A binder for this site on the tellurite resistance-like domain-containing protein from Alphaproteobacteria has to satisfy two kinds of chemistry at once. A short helix of alanine, glycine and leucine offers nonpolar surface, as do nearby aromatic rings, while lysine, arginine, aspartate and glutamate place charges of both signs in the same site. The problem is to cover the first kind of surface while accommodating the second.

The target sequence is: MTTDLPDGIKPYKRTATFSEDTVPAGLLAEHSTKDGVWGLIRIEEGKLRYVVTDPRRASTEVLLTPECEPGVVEPTILHRVEPVGAVRFHVQFLRVADATPFADKDEGGAHDQR

The starting antibody Fv is: VH: QLQLQESGPGLVKPSETLTLTCTVSGGSVSDKRFSWVWIRQPPGKGLEWIGHIFDEELVFYNPSLKSRVTVSVDTSKNQFSLKLNSVAATDTALYYCARSSPKLGPLAFDIWGQGTLVTVSS VL: QSALTQPASVSGSPGQSITISCTGTSSDIGRYNYVSWYQQHPGKAPELMIYKVSKRPSGVSDRFSGSKSGNTASLTISGLQAEDEADYYCSSLASSSNYVFGGGTKLTVL

Co-folded model of the target and the binder:
């Protein structure tokens, strides 16, 4: 776990493993998670470029590998990924656990979701 | 054989919310090998992508529409849906649902519904 | 918005070859190898003809071929037939938006 994740955040979902051929197109273009939703980009094999594009953050490009710490996706922050050759990876989603039953609460305005 | 069928109102008043559903038959909306897309075509014009859902956490929208649009899946009815808020005359179009397959990669929508015309008029 | 540029119309005679161009930028066609082509007959839904720049789905004639060079993708139809008369749309992945479509090309045979 990286030092960037707040306390009390728990995993609640993991994507299937993607390859350079199966990665959802939306991850290859600029997008973000919903408010309150963190992501961890975990590389199983190969290399994946992780690019933060949000004007509220310094522009960064990080080459993620299985040996690196996972890429940390901060809620609402615009980013994208780029396969560098053959790759296998997945995304783990995390949020604060909530005991309240879900009547689905939209967070205002449409945002790209993960 | 998998088929997609759009359904919803043909006429919607300006400022109201358009809701369309796409019923999947001959397959499952929950099949993780596939993902589901909404596309529209204004009369006499070209195609415009609206939104693409892979699962509840992986939904992507056309930036020009993302403030007004929601795409979701209802596994119990084997359907996926489009909700478009605050419609205007420029939202008049033929609306299609479609399937995307990971074997074909991004932008390969291999099965389409027949389309449903939605007119926004007072 | 960021549309791919296609010629509005193209024509050819039966038996000839024609090519439809689709020009984008270094942020879409020039960046990704995810170009698709769709054929649309009047009153019908679009049908996928080419994906991943040059691949054909099962059931699509090998008279249809796709390629790209730099920022321009091309659809070539050889041995032109009357039933090829339709609208043709290209699409590409784009880094600042998920999908962009071209404005469409009307192919007239004859």
């Amino acid at each position: 776990m990286t030092t960037d994740l707040p306390d009390g955040i728990k995993p609640y979902k993991r994507t299937a493993t993607f390859s350079e051929d199966t990665v959802p197109a939306g991850l290859l273009a600029e997008h973000s998670t919903k408010d309150g939703v963190w992501g961890l980009i975990r590389i199983e094999e190969g290399k994946l470029r992780y690019v933060v594009t949000d004007p509220r953050r310094a522009s960064t490009e990080v080459l993620l590998t299985p040996e690196c710490e996972p890429g940390v996706v901060e809620p609402t922050i615009l980013h994208r990924v780029e396969p560098v050759g053959a790759v296998r990876f997945h995304v783990q989603f995390l949020r604060v656990a909530d005991a309240t039953p879900f009547a689905d609460k939209d967070e205002g305005g449409a945002h790209d979701q993960r | 054989q998998l088929q997609l069928q759009e359904s919803g109102p043909g006429l919607v008043k300006p400022s109201e919310t358009l809701t369309l559903t796409c019923t999947v038959s001959g397959g499952s909306v929950s099949d993780k090998r596939f993902s589901w897309v909404w596309i529209r075509q204004p009369p006499g014009k070209g195609l415009e992508w609206i939104g693409h859902i892979f699962d509840e956490e992986l939904v992507f929208y056309n930036p020009s529409l993302k403030s007004r649009v929601t795409v979701s899946v209802d596994t119990s009815k084997n359907q996926f849906s489009l909700k478009l808020n605050s419609v205007a005359a420029t939202d008049t179009a033929l609306y299609y649902c479609a399937r995307s397959s990971p074997k074909l990669g991004p932008l390969a929508f291999d099965i389409w519904g027949q389309g449903t015309l939605v007119t926004v008029s007072s | 918005q960021s549309a791919l540029t296609q010629p509005a119309s193209v024509s050819g005679s039966p038996g000839q070859s024609i090519t439809i161009s689709c020009t984008g930028t270094s942020s879409d066609i020039g960046r990704y190898n995810y170009v698709s082509w769709y054929q649309q007959h009047p009153g019908k839904a679009p049908e996928l003809m080419i994906y991943k720049v040059s691949k054909r789905p099962s059931g699509v004639s090998d008279r249809f071929s796709g390629s790209k060079s730099g920022n321009t993708a091309s659809l070539t139809i050889s041995g032109l037939q009357a039933e090829d008369e339709a609208d043709y749309y290209c699409s590409s992945l784009a880094s600042s938006s998920n999908y962009v479509f071209g404005g469409g090309t009307k192919l007239t045979v004859l």

Every structure and binding effect here comes from computation, and none has been measured. Numbering runs sequentially along each chain rather than by an antibody scheme, and antibody residues are marked heavy or light. Each variant is compared with the working design, the best one up to that point.

What happens when heavy proline 102 changes to arginine? The substitution is predicted to be neutral. Heavy Pro102, in CDR-H3, rests against target Thr22, and the longer arginine keeps that contact while also reaching target Phe18. The added reach brings no evident advantage, and the starting sequence remains the working design.

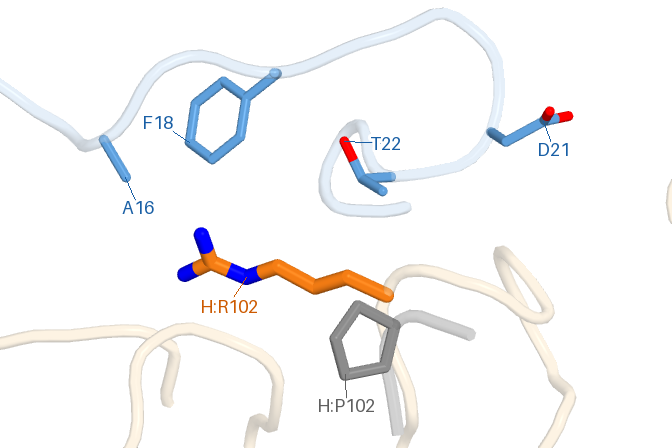
Heavy proline 102 to arginine is shown with the old side chain in gray, the new one in orange, and target Ala16, Phe18, Asp21 and Thr22 in blue. Here and below, any dashes link polar atoms that lie close in one sampled model; some don't hold up in repeat predictions, and the text doesn't count them.

How does the design respond to heavy leucine 58 to alanine together with light lysine 52 to asparagine? The pair is predicted to be strongly deleterious and is not kept. Heavy Leu58, in CDR-H2, lies against target Thr15, Phe18 and Phe93, while light Lys52, in CDR-L2, forms a salt bridge with target Asp21. The variant cannot be placed reliably on the target, so its contacts are unknown. Alanine would cover less nonpolar surface and asparagine lacks the charge, and either loss could be responsible.

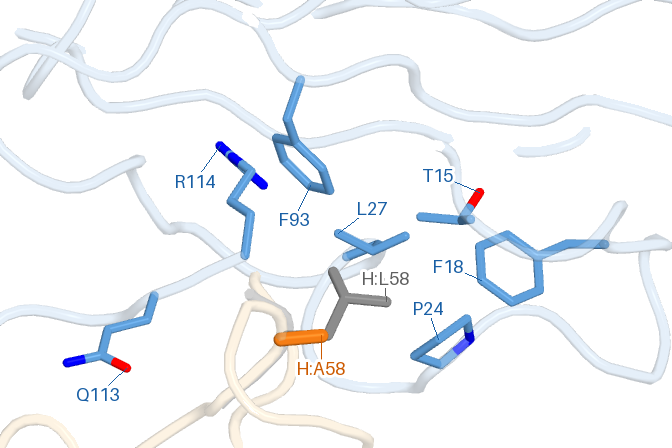
Heavy leucine 58 to alanine is overlaid on the earlier pose, near target Thr15, Phe18, Leu27 and Phe93.

What follows from combining heavy glutamate 57 to glycine, heavy leucine 58 to lysine and light leucine 93 to tyrosine? A strongly deleterious effect is predicted, leaving the working design unchanged. Heavy Glu57 normally hydrogen-bonds to target Tyr12, and light Leu93, in CDR-L3, meets target Ala25 and Leu28 on the helix. No dependable binding geometry emerges for the variant. Putting a charge at heavy 58, beside two target phenylalanines, is plausibly costly, but its effect cannot be separated from the other two.

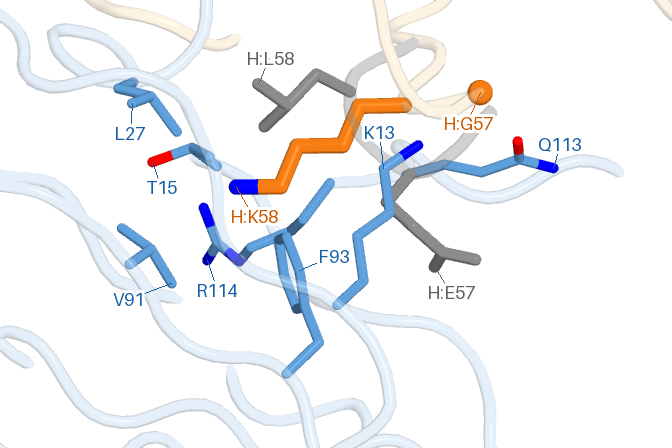
Heavy leucine 58 to lysine and glutamate 57 to glycine are overlaid on the earlier pose, near target Lys13, Thr15 and Phe93.

What about heavy aspartate 55 to serine, leucine 58 to glycine and valine 59 to alanine, all in CDR-H2? This variant is also predicted to be strongly deleterious and is set aside. In the working design, heavy Asp55 pairs with target Lys13, and heavy Val59 only grazes target Asp112. The variant's placement is uncertain, but removing a complementary charge and the whole leucine side chain probably leaves this loop with much less grip.

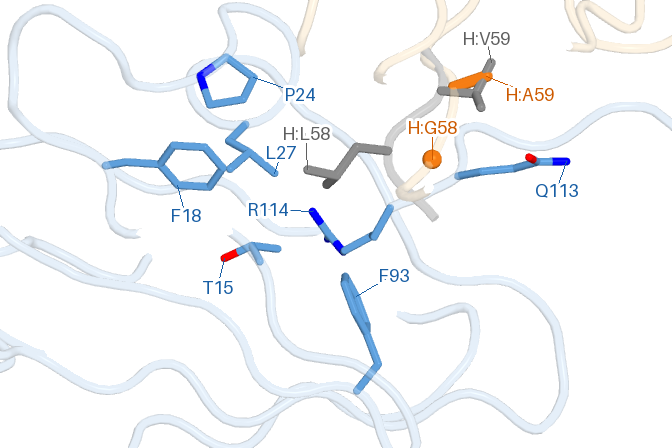
Heavy leucine 58 to glycine and valine 59 to alanine are overlaid on the earlier pose, near target Thr15, Phe18 and Phe93.

How do heavy phenylalanine 60 to serine and light arginine 31 to glutamine fare? Together they are predicted to be strongly deleterious, so neither is retained. Heavy Phe60, in CDR-H2, covers target Gly26, Leu27 and His31. Light Arg31, in CDR-L1, sits near the like charge of target Arg80 but forms a salt bridge with target Glu82. Glutamine would remove both repulsion and attraction, and serine cannot cover what a ring does. With no trustworthy model of the new complex, the cause remains open.

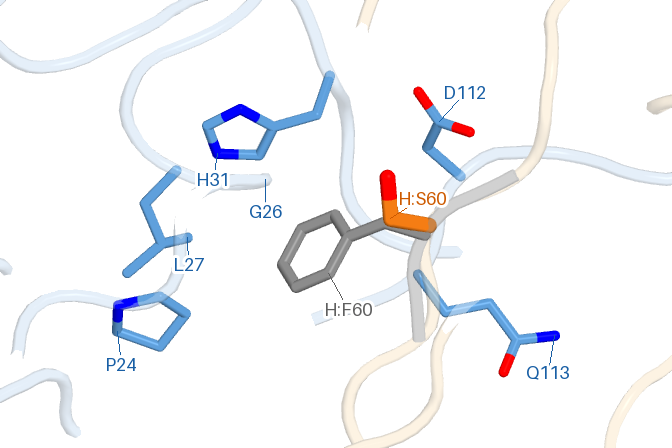
Heavy phenylalanine 60 to serine is overlaid on the earlier pose, near target Pro24, Gly26, Leu27 and His31.

What is the effect of light tyrosine 34 to methionine, leucine 93 to phenylalanine and serine 97 to asparagine? The combination is predicted to be beneficial and becomes the working design. In CDR-L1, light Tyr34 hydrogen-bonds to the backbone of target Glu20, whereas methionine leans on target Leu28. Light Phe93 keeps the leucine's contacts with target Ala25 and Leu28 and adds Ala29. Light Ser97 brushes that same alanine, while its asparagine replacement has no consistent partner.

The antibody also shifts. Heavy Lys66 pairs with target Asp112, light Tyr32 meets target Leu28, light Arg31 moves away from target Arg80, and heavy Pro106 leaves target Ala25. Better nonpolar coverage of the helix may explain the gain, though no single substitution can take the credit.

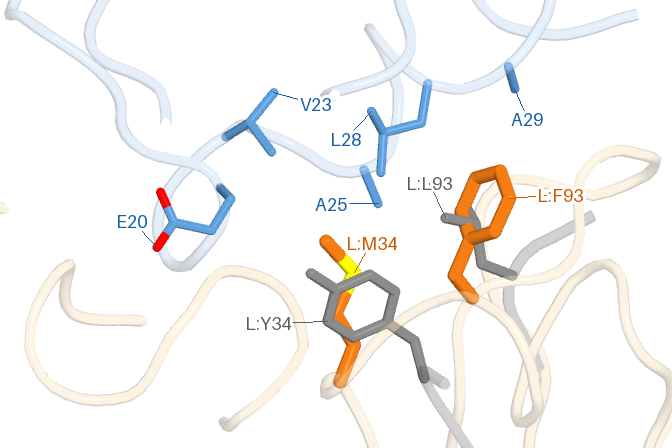
Light leucine 93 to phenylalanine and tyrosine 34 to methionine are shown with target Glu20, Ala25, Leu28 and Ala29.

What does heavy glycine 105 to histidine do on its own? It is predicted to be beneficial and is carried forward. Both residues at this CDR-H3 position make only glancing contact with target Asp21, so local contacts do not explain the result. The effect may be indirect, since the binding geometry moves. Light Lys52 gains a salt bridge with target Asp21, and light Met34 trades target Leu28 for Ala25. Against that, heavy Glu56 loses its salt bridge with target Lys13, light Tyr32 leaves target Leu28, and light Arg31 again approaches target Arg80.

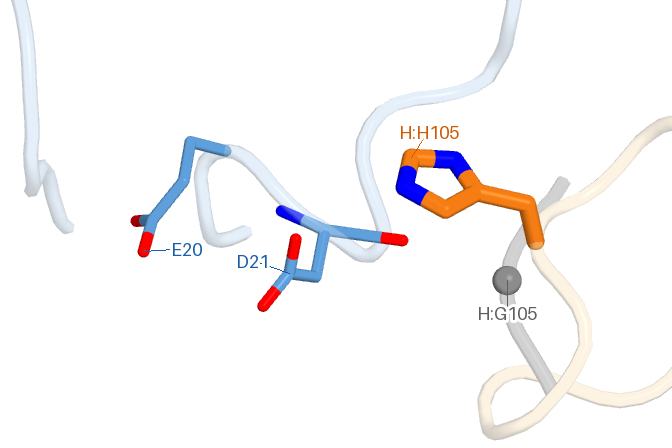
Heavy glycine 105 to histidine is shown with target Glu20 and Asp21.

What if heavy histidine 105 changes to glutamate and light phenylalanine 93 to tyrosine? The prediction is strongly deleterious, and both substitutions are dropped. Heavy Glu105 now lies against target Thr22, and heavy Pro106 regains target Ala25. Light Tyr93 keeps target Ala25 and Ala29 but lacks the phenylalanine's contact with Gly26. Light Asn97, which in the working design has settled against target Gly26 and Ala29, loses both, including a hydrogen bond to the glycine backbone. The added hydroxyl may disturb the fit on the helix, or the new carboxylate may be repelled by target Asp21.

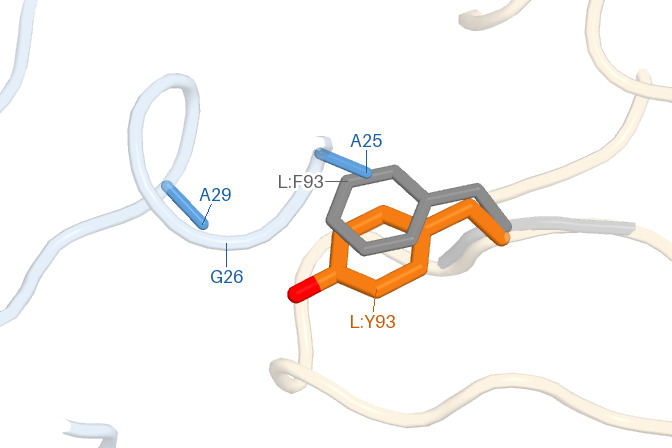
Light phenylalanine 93 to tyrosine is shown with target Ala25, Gly26 and Ala29, with the old binder overlaid on the new pose.

How does heavy proline 102 to arginine behave in the current working design? Here it is predicted to be strongly deleterious, so proline stays. The proline now only skims target Thr22, and arginine brushes target Ala16, Thr17, Phe18 and Thr22 without settling on any. Because the same substitution is neutral in the starting design, its cost apparently depends on the surroundings. These faint contacts do not show why.

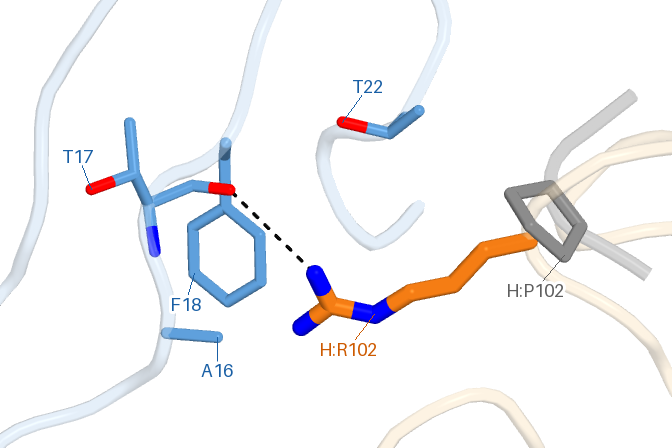
Heavy proline 102 to arginine is shown with target Ala16, Thr17, Phe18 and Thr22.

What comes of heavy leucine 58 to threonine alone? A strongly deleterious result is predicted, and leucine is retained. Heavy Leu58 rests on target Thr15 and Phe18, whereas the threonine variant finds no convincing position on the target. This isolates the position, and suggests that a shorter, more polar side chain cannot fill the patch. A need for nonpolar bulk also fits the earlier variants containing alanine, lysine and glycine here.

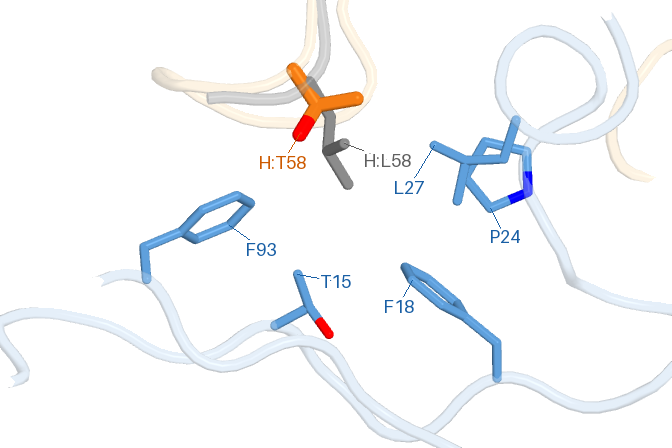
Heavy leucine 58 to threonine is overlaid on the earlier pose, near target Thr15, Phe18, Leu27 and Phe93.

What happens when heavy lysine 32 to glutamate accompanies heavy proline 102 to arginine? The pair is predicted to be beneficial, and both enter the working design. Heavy Lys32, in CDR-H1, sits close to the like charge of target Lys13. Glutamate removes that pairing and only grazes target Ala16, while heavy Arg102 makes fuller contact with target Thr22 than proline does. Since arginine alone is strongly deleterious in the same background, the glutamate accounts for the reversal, probably by relieving repulsion, as it forms no salt bridge. Whether arginine adds anything alongside it is untested.

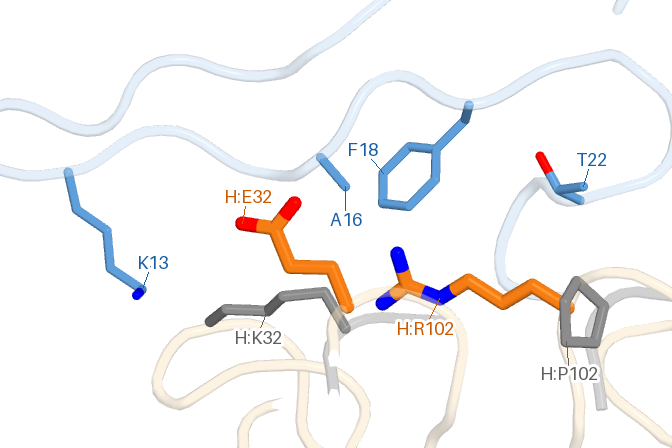
Heavy proline 102 to arginine and lysine 32 to glutamate are shown with target Lys13, Ala16, Phe18 and Thr22.

How does a variant with heavy phenylalanine 60 to glutamine, arginine 102 to asparagine and histidine 105 to arginine compare? It is predicted to be strongly deleterious and is not adopted. Beforehand, heavy Phe60 covers target Pro24, Gly26 and Leu27, heavy Arg102 meets target Thr22, and heavy His105 lightly touches target Asp21. The new complex is too uncertain to read. A polar amide seems a poor replacement for the ring, but the two CDR-H3 substitutions may contribute.

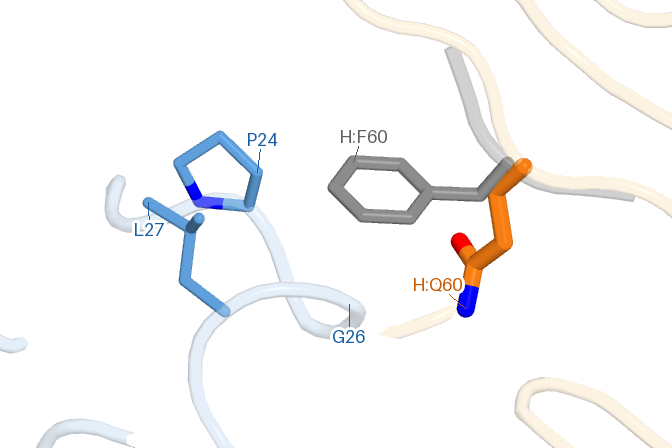
Heavy phenylalanine 60 to glutamine is overlaid on the earlier pose, near target Pro24, Gly26 and Leu27.

What is the result of heavy phenylalanine 60 to histidine by itself? This too is predicted to be strongly deleterious, so phenylalanine stays. The contacts with target Pro24, Gly26 and Leu27 give way to a complex that cannot be modelled with confidence. Histidine is aromatic but smaller and more polar, which suggests that this surface needs hydrophobic bulk and that a ring is not enough. The serine and glutamine variants agree with that reading.

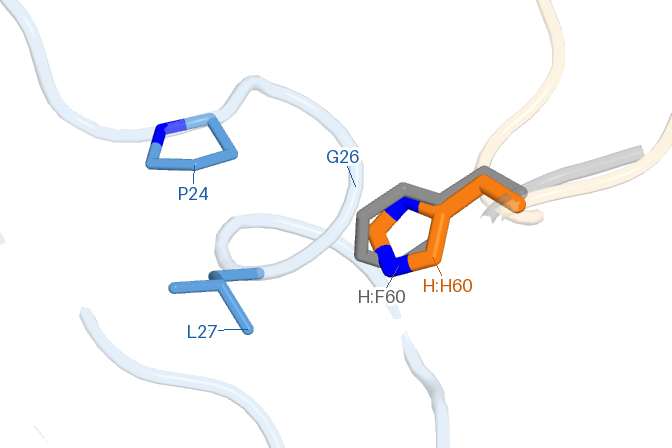
Heavy phenylalanine 60 to histidine is overlaid on the earlier pose, near target Pro24, Gly26 and Leu27.

What do heavy aspartate 55 to asparagine and light asparagine 98 to leucine do together? Their predicted effect is strongly deleterious, and the working design stands. Heavy Asn55 still touches target Lys13 but loses the salt bridge. In CDR-L3, light Asn98 has no stable target contact, and leucine only skims target Ala25, Gly26 and Ala29. As the antibody shifts, light Tyr32 and Met34 reach target Leu28, while heavy Glu57 leaves target Lys13 and light Phe93 leaves target Gly26. The missing charge is a plausible cause, although the leucine could also displace the light chain.

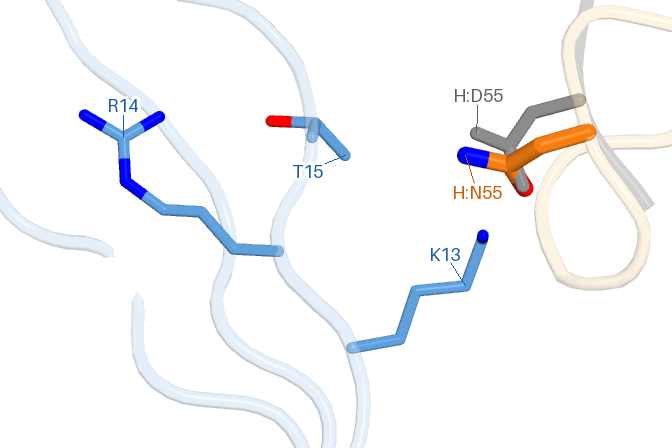
Heavy aspartate 55 to asparagine is shown with target Lys13, Arg14 and Thr15.

The best design overall carries heavy Glu32, Arg102 and His105 with light Met34, Phe93 and Asn97. It is predicted to be far better than the start, and its interface is modelled with confidence.

Its sequence is: VH: QLQLQESGPGLVKPSETLTLTCTVSGGSVSDERFSWVWIRQPPGKGLEWIGHIFDEELVFYNPSLKSRVTVSVDTSKNQFSLKLNSVAATDTALYYCARSSRKLHPLAFDIWGQGTLVTVSS VL: QSALTQPASVSGSPGQSITISCTGTSSDIGRYNMVSWYQQHPGKAPELMIYKVSKRPSGVSDRFSGSKSGNTASLTISGLQAEDEADYYCSSFASSNNYVFGGGTKLTVL

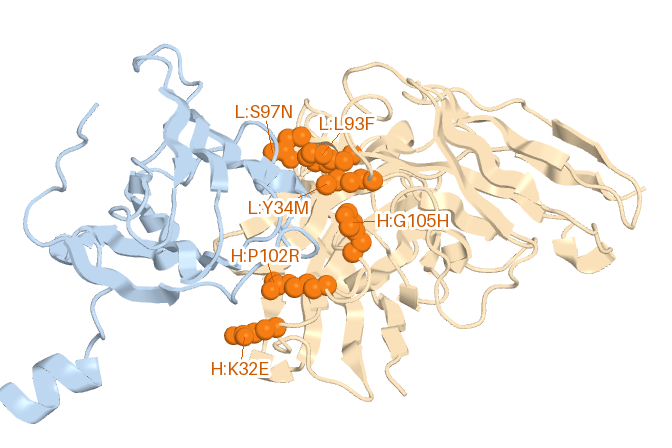
The whole final complex is shown with the target in pale blue, the binder in pale orange, and side chains that differ from the start as orange spheres.

Against this target, the predictions most clearly favor two large hydrophobic side chains in CDR-H2: heavy Leu58 on target Thr15, Phe18 and Phe93, and heavy Phe60 on target Pro24, Gly26 and Leu27. Around target Lys13 they favor acidic residues, with heavy Asp55 making the salt bridge, heavy Glu57 hydrogen-bonding to neighboring target Tyr12, and glutamate replacing lysine at heavy 32. Near target Asp21 they favor histidine at heavy 105, in a geometry where light Lys52 supplies the opposite charge. The target helix takes nonpolar contact from light Met34 and Phe93, while light Asn97 hydrogen-bonds to the backbone of target Gly26 and Glu30, although those three are supported only as a group.

The predictions argue against small or polar residues at heavy 58 and 60, and against arginine at heavy 102 while heavy 32 remains lysine. Less certainly, because these changes appear only in combination, they also discourage removing the charge at heavy 55, placing glutamate or arginine at heavy 105, and using tyrosine at light 93.